# Designing a nanobody against CyaY

The target is the bacterial iron-sulfur cluster assembly protein CyaY.

Target sequence: MDQHEFMQLADQCLARAAAWLEQLDPDEVDYLTGDGVLTMEFGDGSRFVLSRQSATSQIWLAASAAGLHYTYDAASRQWLDDKHGDQLFSRLNKLVADKLGHPVAQ

Starting nanobody, numbered sequentially along its chain: QVQLVESGGGLVQAGGSLRLSCAASGFIGKIKVTGWYRQAPGKEREFVAAIILIVDITYYADSVKGRFTISRDNAKNTVYLQMNSLKPEDTAVYYCAVEASSRYYDYDENLYWGQGTQVTVSS

Co-folded model of the target and the binder:
């Protein structure tokens, strides 16, 4: 994957995450985007951060103490975790639901 | 001209420490991300540590977590990698990489690599 294609797919990924977060209650989780970074802010002052990383052609997620790395899989058209093969949006949904203490829309 | 200069590499015994520096100069746009990567002979380059500057978030590879610390000095436009408890398997050429935007176009982001600095850890 060349860098131009990566940047387009990565920015689409961040936009998809933002669109999903827009469906949620902003009093429970709010978000900011910019400069290839999407920051989720929770009521307790904690943050999850989703960012593109051109050096590795990955999307990185910092959530609690974990740093997770996702590579785009063209066959499935999903961002998959290198170690476990988890889909980014499935994992992100679970992490936010766990943080909020209740299920959230997908 | 945009330049990245790594320094601080060398030969060290196992258990020792080194501090790498990545000094950035000539950037017109905002530096967004600085990371450290390493490549051992016959292996692919691998991620070591990175800092996302606008949110001040750091990441570490599992193999270095607890031993390496990435930090920055904003006044000097320099990022450091403090490497403690070094092991022979840390032997590699270490590269810094910088992602920076042009102040005119955000989508005109560029990825810059340093020339690399050799770290050799003897047993």
């Amino acid at each position: 994957m060349d860098q131009h294609e990566f940047m387009q797919l990565a920015d689409q990924c961040l936009a998809r995450a933002a669109a999903w977060l827009e469906q949620l209650d902003p009093d429970e989780v709010d978000y900011l985007t910019g400069d290839g970074v999407l920051t989720m802010e929770f009521g307790d002052g904690s943050r999850f951060v989703l960012s593109r990383q051109s050096a590795t052609s990955q999307i990185w997620l910092a959530a609690s103490a974990a740093g997770l790395h996702y590579t785009y899989d063209a066959a499935s058209r999903q961002w998959l975790d290198d170690k476990h093969g988890d889909q980014l949006f499935s994992r992100l949904n679970k992490l936010v639901a766990d943080k909020l203490g209740h299920p959230v829309a997908q | 001209q945009v330049q990245l200069v790594e320094s601080g590499g060398g030969l060290v015994q196992a258990g020792g420490s080194l501090r790498l520096s990545c000094a950035a100069s000539g950037f017109i746009g905002k530096i967004k991300v600085t990371g450290w990567y390493r490549q051992a002979p016959g292996k692919e380059r691998e991620f070591v540590a990175a800092i996302i500057l606008i949110v001040d978030i750091t990441y570490y590879a599992d193999s270095v977590k607890g031993r390496f610390t990435i930090s920055r000095d904003n006044a000097k436009n320099t990022v450091y990698l403090q490497m403690n408890s070094l092991k022979p398997e840390d032997t590699a050429v270490y590269y810094c990489a910088v992602e920076a935007s042009s102040r005119y176009y955000d989508y005109d982001e560029n990825l810059y690599w340093g020339q690399g600095t050799q770290v050799t850890v003897s047993s």

Every structure and binding outcome here comes from computation rather than experiment.

## 1. Positions 55 and 57

True or false: glycine in place of the starting binder's Val55, with valine in place of Ile57, should favor predicted binding.

Prediction: False; binding is strongly disfavored, and the starting design remains the baseline.

In the binder's CDR2 loop, Val55 rests against target Val37 and makes a backbone hydrogen bond with target Arg47, while Ile57 meets target Val49. Shortening both may remove hydrophobic support, but no reliable pose emerges to confirm this.

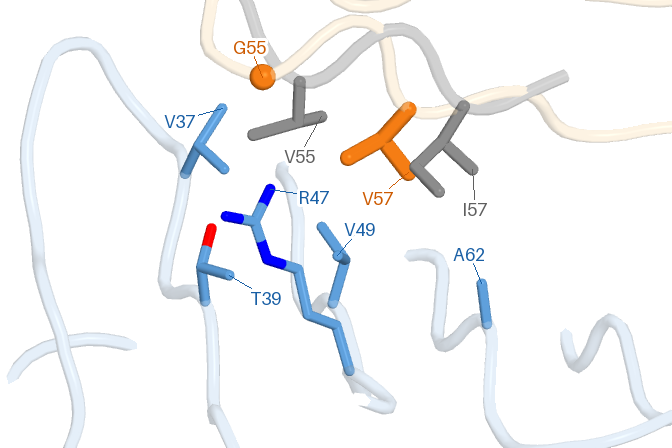
Gly55 and Val57 near target Val37, Arg47 and Val49, with old side chains gray, new ones orange and target residues blue. Only one of the repeated predictions is pictured each time, with dashes for its possible hydrogen bonds; the text follows the consensus of the predictions, so the two can differ.

## 2. Positions 32 and 52

Do arginine in place of Lys32 and leucine in place of Ile52 give the binder better predicted affinity?

Prediction: Yes, better affinity. Both replacements enter the baseline.

Arg32 keeps lysine's salt bridge to target Asp35 and adds hydrogen bonds to the backbone of target Asp35, Gly36 and Arg52. Arginine's several donors plausibly suit this stretch despite the nearby positive charge. Leu52 settles against target Val37, which isoleucine only grazes, so either replacement could contribute.

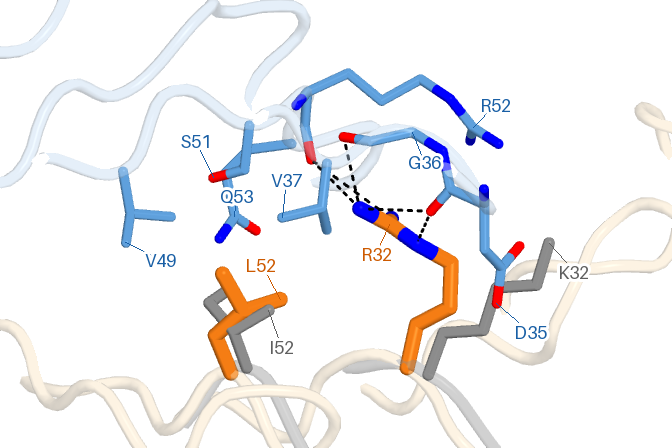
Arg32 and Leu52 near target Asp35, Gly36, Val37 and Arg52.

## 3. Positions 59 and 101

Do aspartate in place of Tyr59 and glutamate in place of Ser101 compromise the binder's modelled recognition of CyaY?

Prediction: No, recognition improves. Both are carried forward.

Asp59 gives up tyrosine's contact with target Ala62, stays against target Trp60 and hydrogen-bonds to target His69. Binder Leu52 shifts onto target Ser51 and Trp60. Glu101 loses serine's hydrogen bond to target Asp35, making Asp59 the likelier, though unproven, contributor.

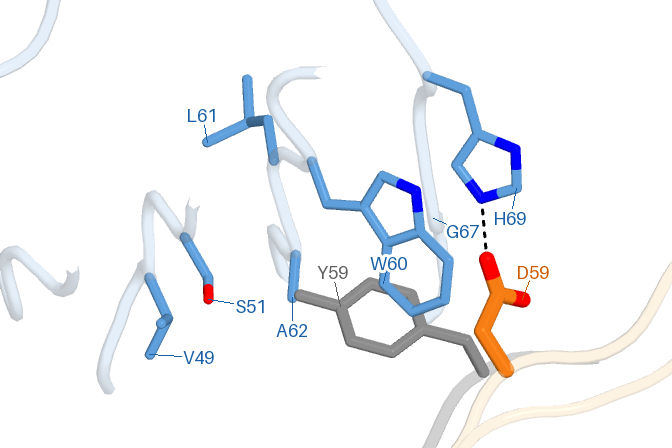
Asp59 near target Trp60, Ala62 and His69.

## 4. Positions 103 and 111

With leucine in place of Arg103 and phenylalanine in place of Leu111, is the binder a weaker or stronger predicted partner?

Prediction: Weaker, it appears. The baseline stands.

Phe111 retains leucine's contacts with target Ser54 and Ala55 and reaches target Gln3. Arg103 only brushes target Asp35, but losing its positive charge may make that acidic neighborhood less welcoming.

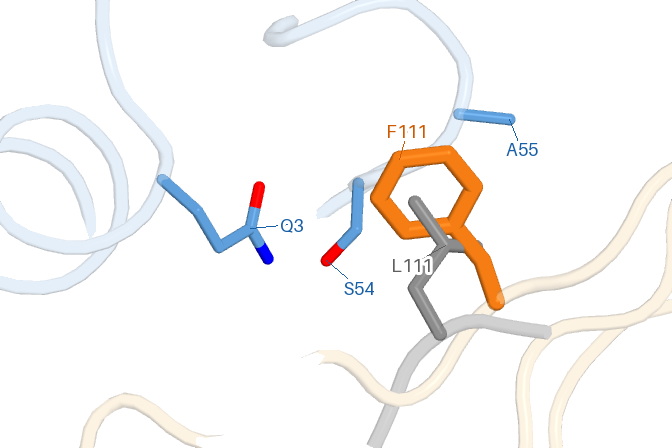
Phe111 near target Gln3, Ser54 and Ala55.

## 5. Positions 32 and 59

True or false: lysine in place of the baseline's Arg32, with proline in place of Asp59, should favor modelled binding.

Prediction: False; binding is heavily disfavored, and neither is kept.

Lys32 still touches target Asp35 but lacks arginine's hydrogen bonds. Pro59 stays against target Trp60 without bonding to target His69. Contact alone seems a poor substitute for these polar links.

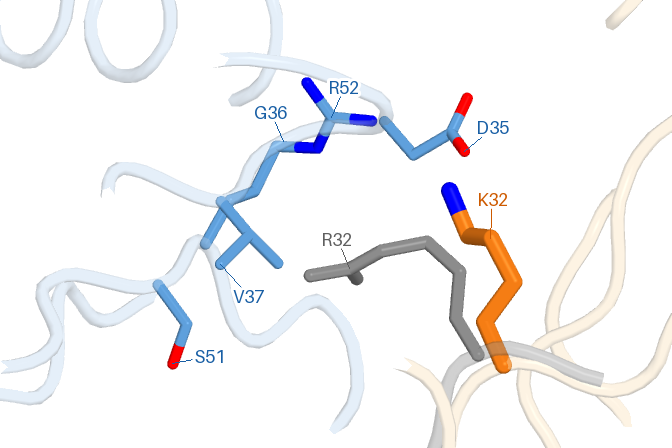
Lys32 near target Asp35, Gly36 and Arg52.

## 6. Positions 32 and 59

Do leucine in place of Arg32 and tyrosine in place of Asp59 raise the binder's computed affinity?

Prediction: No, affinity is poorer. Both are dropped.

Leu32 lies against target Asp35, but its side chain cannot donate hydrogen bonds. Tyr59 regains target Ala62 at the expense of the bond to target His69. Either polar loss may matter.

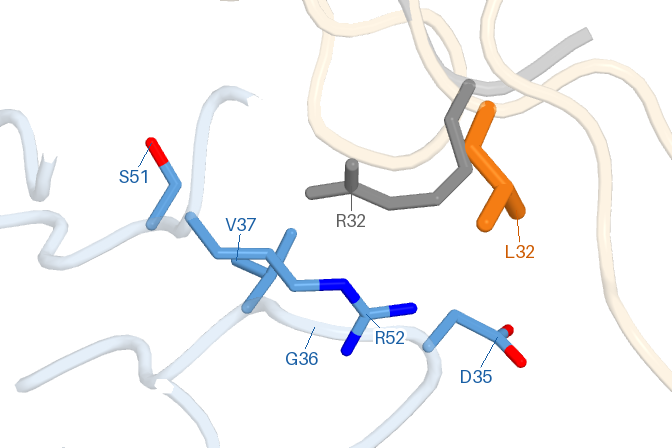
Leu32 near target Asp35, Gly36 and Ser51.

## 7. Positions 97 and 99

Do tryptophan in place of Ala97 and asparagine in place of Glu99 compromise the binder's predicted recognition of CyaY?

Prediction: Yes, severely. The baseline is unchanged.

Glu99, in CDR3, forms a salt bridge with target Arg52 and hydrogen-bonds to target Ser54. Neutral asparagine cannot make that bridge, and tryptophan may crowd target Ala55. Both explanations are tentative because this design's placement is uncertain.

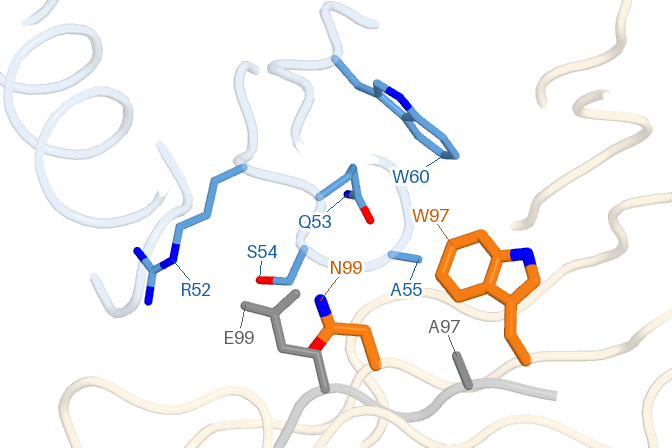
Trp97 and Asn99 near target Arg52, Ser54 and Ala55.

## 8. Positions 50 and 97

Is a binder with glutamine in place of Ala50 and serine in place of Ala97 expected to be a weaker or stronger partner?

Prediction: Apparently weaker, so both alanines stay.

Gln50 keeps contact with target Trp60 and adds a hydrogen bond to target Gln53, while position 97 remains peripheral. However, binder Leu52 and Ile57 lose contact with target Ser51 and Ala62, respectively, suggesting that the extra bulk disturbs its neighbors.

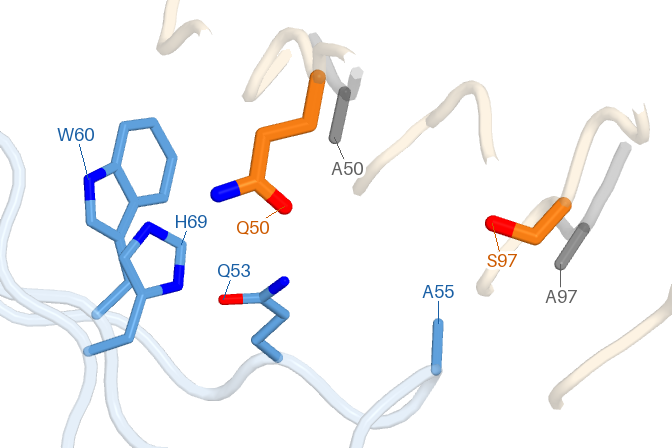
Gln50 and Ser97 near target Gln53, Ala55 and Trp60.

## 9. Positions 101 and 111

True or false: aspartate in place of the baseline's Glu101, with lysine in place of Leu111, should favor computed binding.

Prediction: False; binding suffers greatly. Neither is adopted.

Asp101 brings negative charge close to target Asp35, where repulsion is plausible. Lys111 gains a hydrogen bond to the backbone of target Ser54, but shielding its charge from water may be costly.

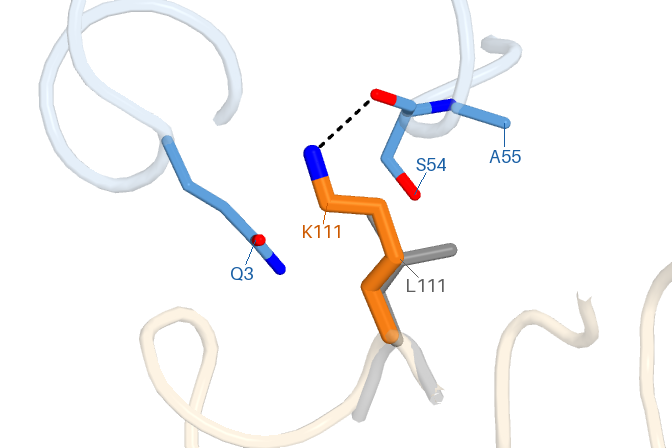
Lys111 near target Gln3, Ser54 and Ala55.

## 10. Positions 59 and 108

Do tyrosine in place of Asp59 and histidine in place of Asp108 give the binder better predicted affinity?

Prediction: No, poorer affinity. Both aspartates remain.

Tyr59 again forfeits the bond to target His69, and binder Leu52 leaves target Ser51 and Trp60. His108 also loses aspartate's contacts with target Gln3 and His4, so the blame may be shared.

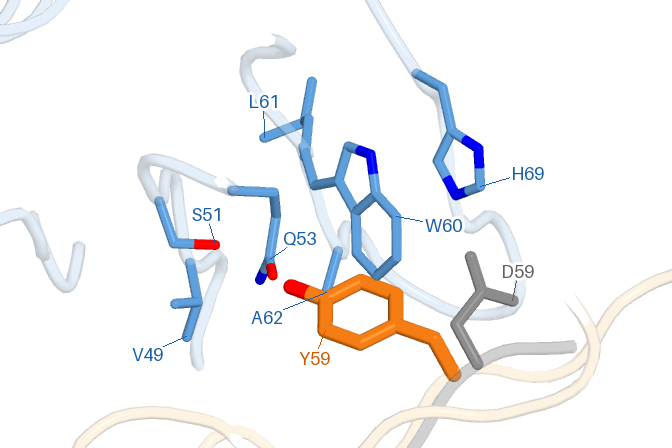
Tyr59 near target Trp60, Ala62 and His69.

## 11. Positions 32 and 97

Is the binder's modelled recognition of CyaY compromised by isoleucine in place of Arg32 and valine in place of Ala97?

Prediction: Yes, greatly. The baseline holds.

Ile32 keeps only a contact with target Asp35, and binder Ser102 stops hydrogen-bonding to that residue. Val97, like alanine, scarcely reaches target Ala55, which points to the lost arginine as the likelier cause.

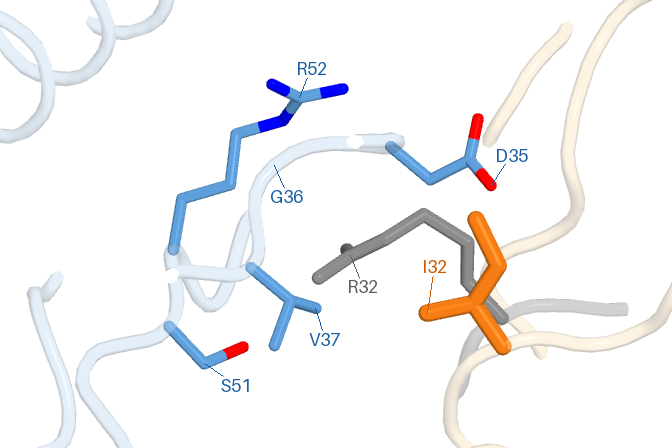
Ile32 near target Asp35, Gly36 and Arg52.

## 12. Positions 32 and 33

Do tyrosine in place of Arg32 and phenylalanine in place of Val33 make the binder a weaker or stronger predicted partner?

Prediction: Much weaker, it appears. Both are discarded.

The design removes arginine's hydrogen-bond network and enlarges a residue bordering target Gln53. Adjacent rings may fit poorly in CDR1, though there is no dependable complex to inspect.

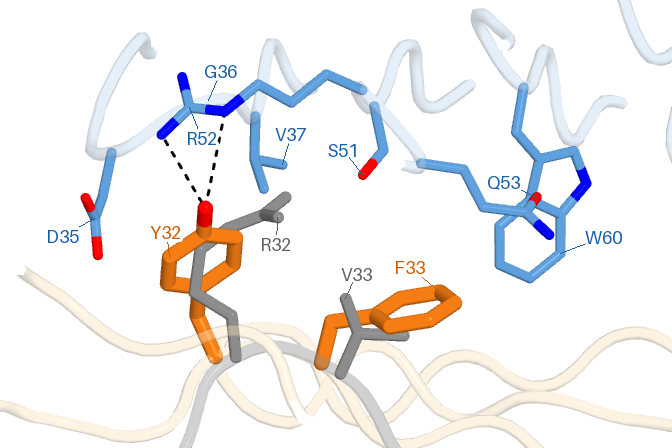
Tyr32 and Phe33 near target Asp35, Arg52 and Gln53.

## 13. Positions 57 and 102

True or false: phenylalanine in place of the baseline's Ile57, with arginine in place of Ser102, should favor predicted binding.

Prediction: True. Both join the baseline.

Where serine hydrogen-bonds to target Asp35, Arg102 keeps the backbone bond, forms salt bridges with target Asp11 and Asp35, and lies along target Met7. Its reach and charge seem to suit these acids, despite target Arg52 nearby. Phe57 keeps target Ala62 and exchanges target Val49 for Gly67, and may also contribute.

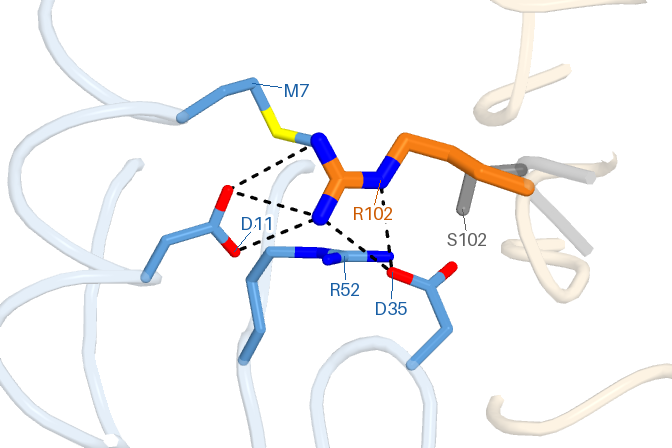
Arg102 near target Met7, Asp11 and Asp35.

## 14. Positions 101 and 102

Does the binder gain computed affinity with serine in place of Glu101 and threonine in place of Arg102?

Prediction: No, affinity falls. Neither is retained.

Ser101 recovers its hydrogen bond to target Asp35, but short, neutral Thr102 hardly reaches the target. Losing arginine's salt bridges probably outweighs the gain.

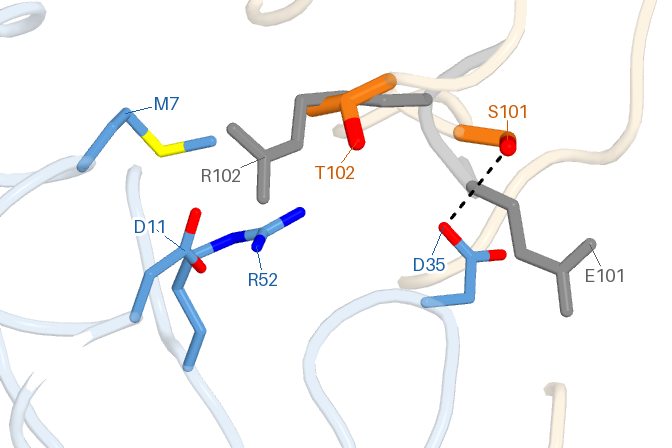
Ser101 and Thr102 near target Met7, Asp11 and Asp35.

## 15. Positions 100 and 101

Do tyrosine in place of Ala100 and asparagine in place of Glu101 compromise the binder's expected recognition of CyaY?

Prediction: Yes, badly. The baseline stays.

Asn101 hydrogen-bonds to target Asp35, while Tyr100 finds no lasting partner. Binder Arg102 loses its hold on target Met7 and Asp11, suggesting that the replacements reshape CDR3.

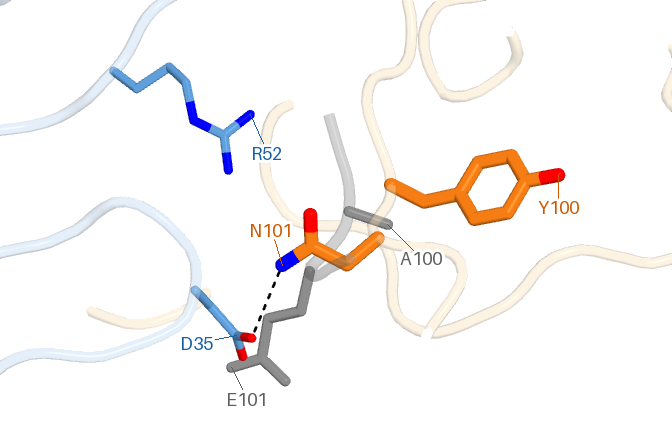
Tyr100 and Asn101 with target Asp35 and Arg52.

## 16. Positions 50 and 110

With leucine in place of Ala50 and phenylalanine in place of Asn110, is the binder a weaker or stronger modelled partner?

Prediction: Far weaker, it seems. Both are set aside.

Leu50 adds contact with target Gln53, and Phe110 with target Gln3 and Met7. Meanwhile binder Val33, Leu52 and Val55 each lose a contact. As with glutamine, bulk at position 50 may displace neighbors, although Phe110 could also be responsible.

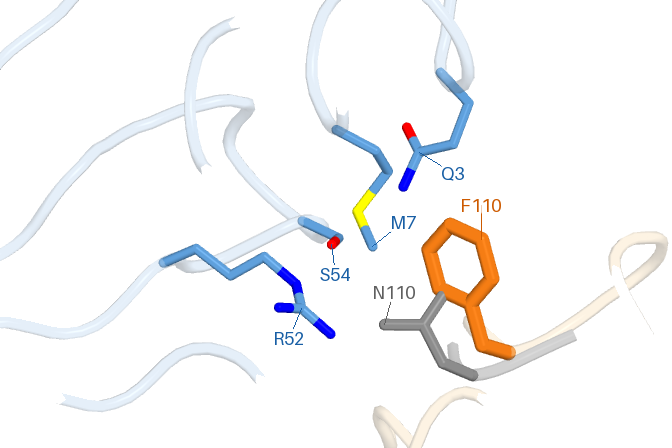
Phe110 near target Gln3 and Met7.

## 17. Positions 52 and 57

True or false: histidine in place of the baseline's Leu52, with valine in place of Phe57, should favor predicted binding.

Prediction: False; binding is about the same, and the baseline is kept.

His52 stays against target Trp60 and hydrogen-bonds to target Ser51. Val57 keeps target Ala62 and trades target Gly67 for Val49 and Trp60, while binder Phe47 loses that tryptophan. Gains and losses appear to balance.

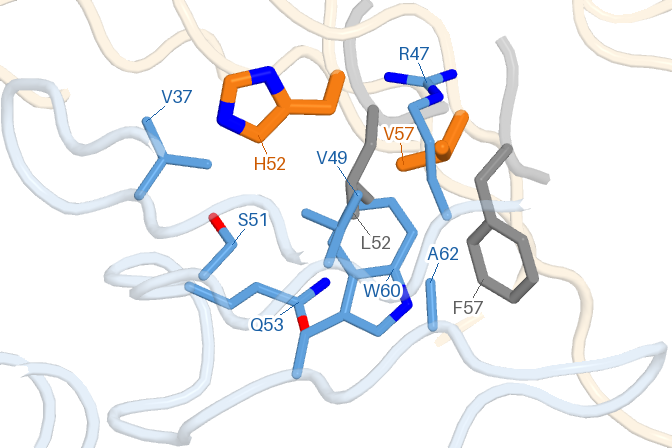
His52 and Val57 near target Val49, Ser51, Trp60 and Ala62.

## The resulting binder

Design 13 is the best overall, with predicted binding far better than the start's. It carries the replacements Arg32, Leu52, Phe57, Asp59, Glu101 and Arg102.

Final sequence: QVQLVESGGGLVQAGGSLRLSCAASGFIGKIRVTGWYRQAPGKEREFVAAILLIVDFTDYADSVKGRFTISRDNAKNTVYLQMNSLKPEDTAVYYCAVEAERRYYDYDENLYWGQGTQVTVSS

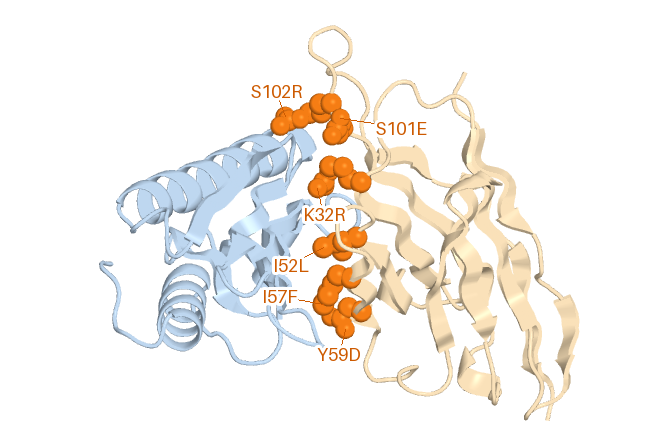
The final complex, with the target pale blue, the binder pale orange and side chains that differ from the start as orange spheres.

## What CyaY wants from a binder

Because replacements come in pairs, individual preferences are inferences. The predictions favor well-placed charged side chains on the binder: Arg32 bonding to the target backbone at Asp35, Gly36 and Arg52, Arg102 bridging target Asp11 and Asp35, Glu99 engaging target Arg52 and Ser54, and Asp59 reaching target His69.

Around these, binder Phe47, Ala50 and Leu52 cover target Trp60, while binder Tyr37, Leu111 and Trp113 surround target Ala55. Binder positions 52 and 57 tolerate some variation.

The predictions disfavor replacing either arginine, enlarging Ala50, Ala97 or Ala100, reducing Val55 to glycine, and putting aspartate at binder position 101 beside target Asp35. A new contact seems worth little if it dislodges those that already carry the interface.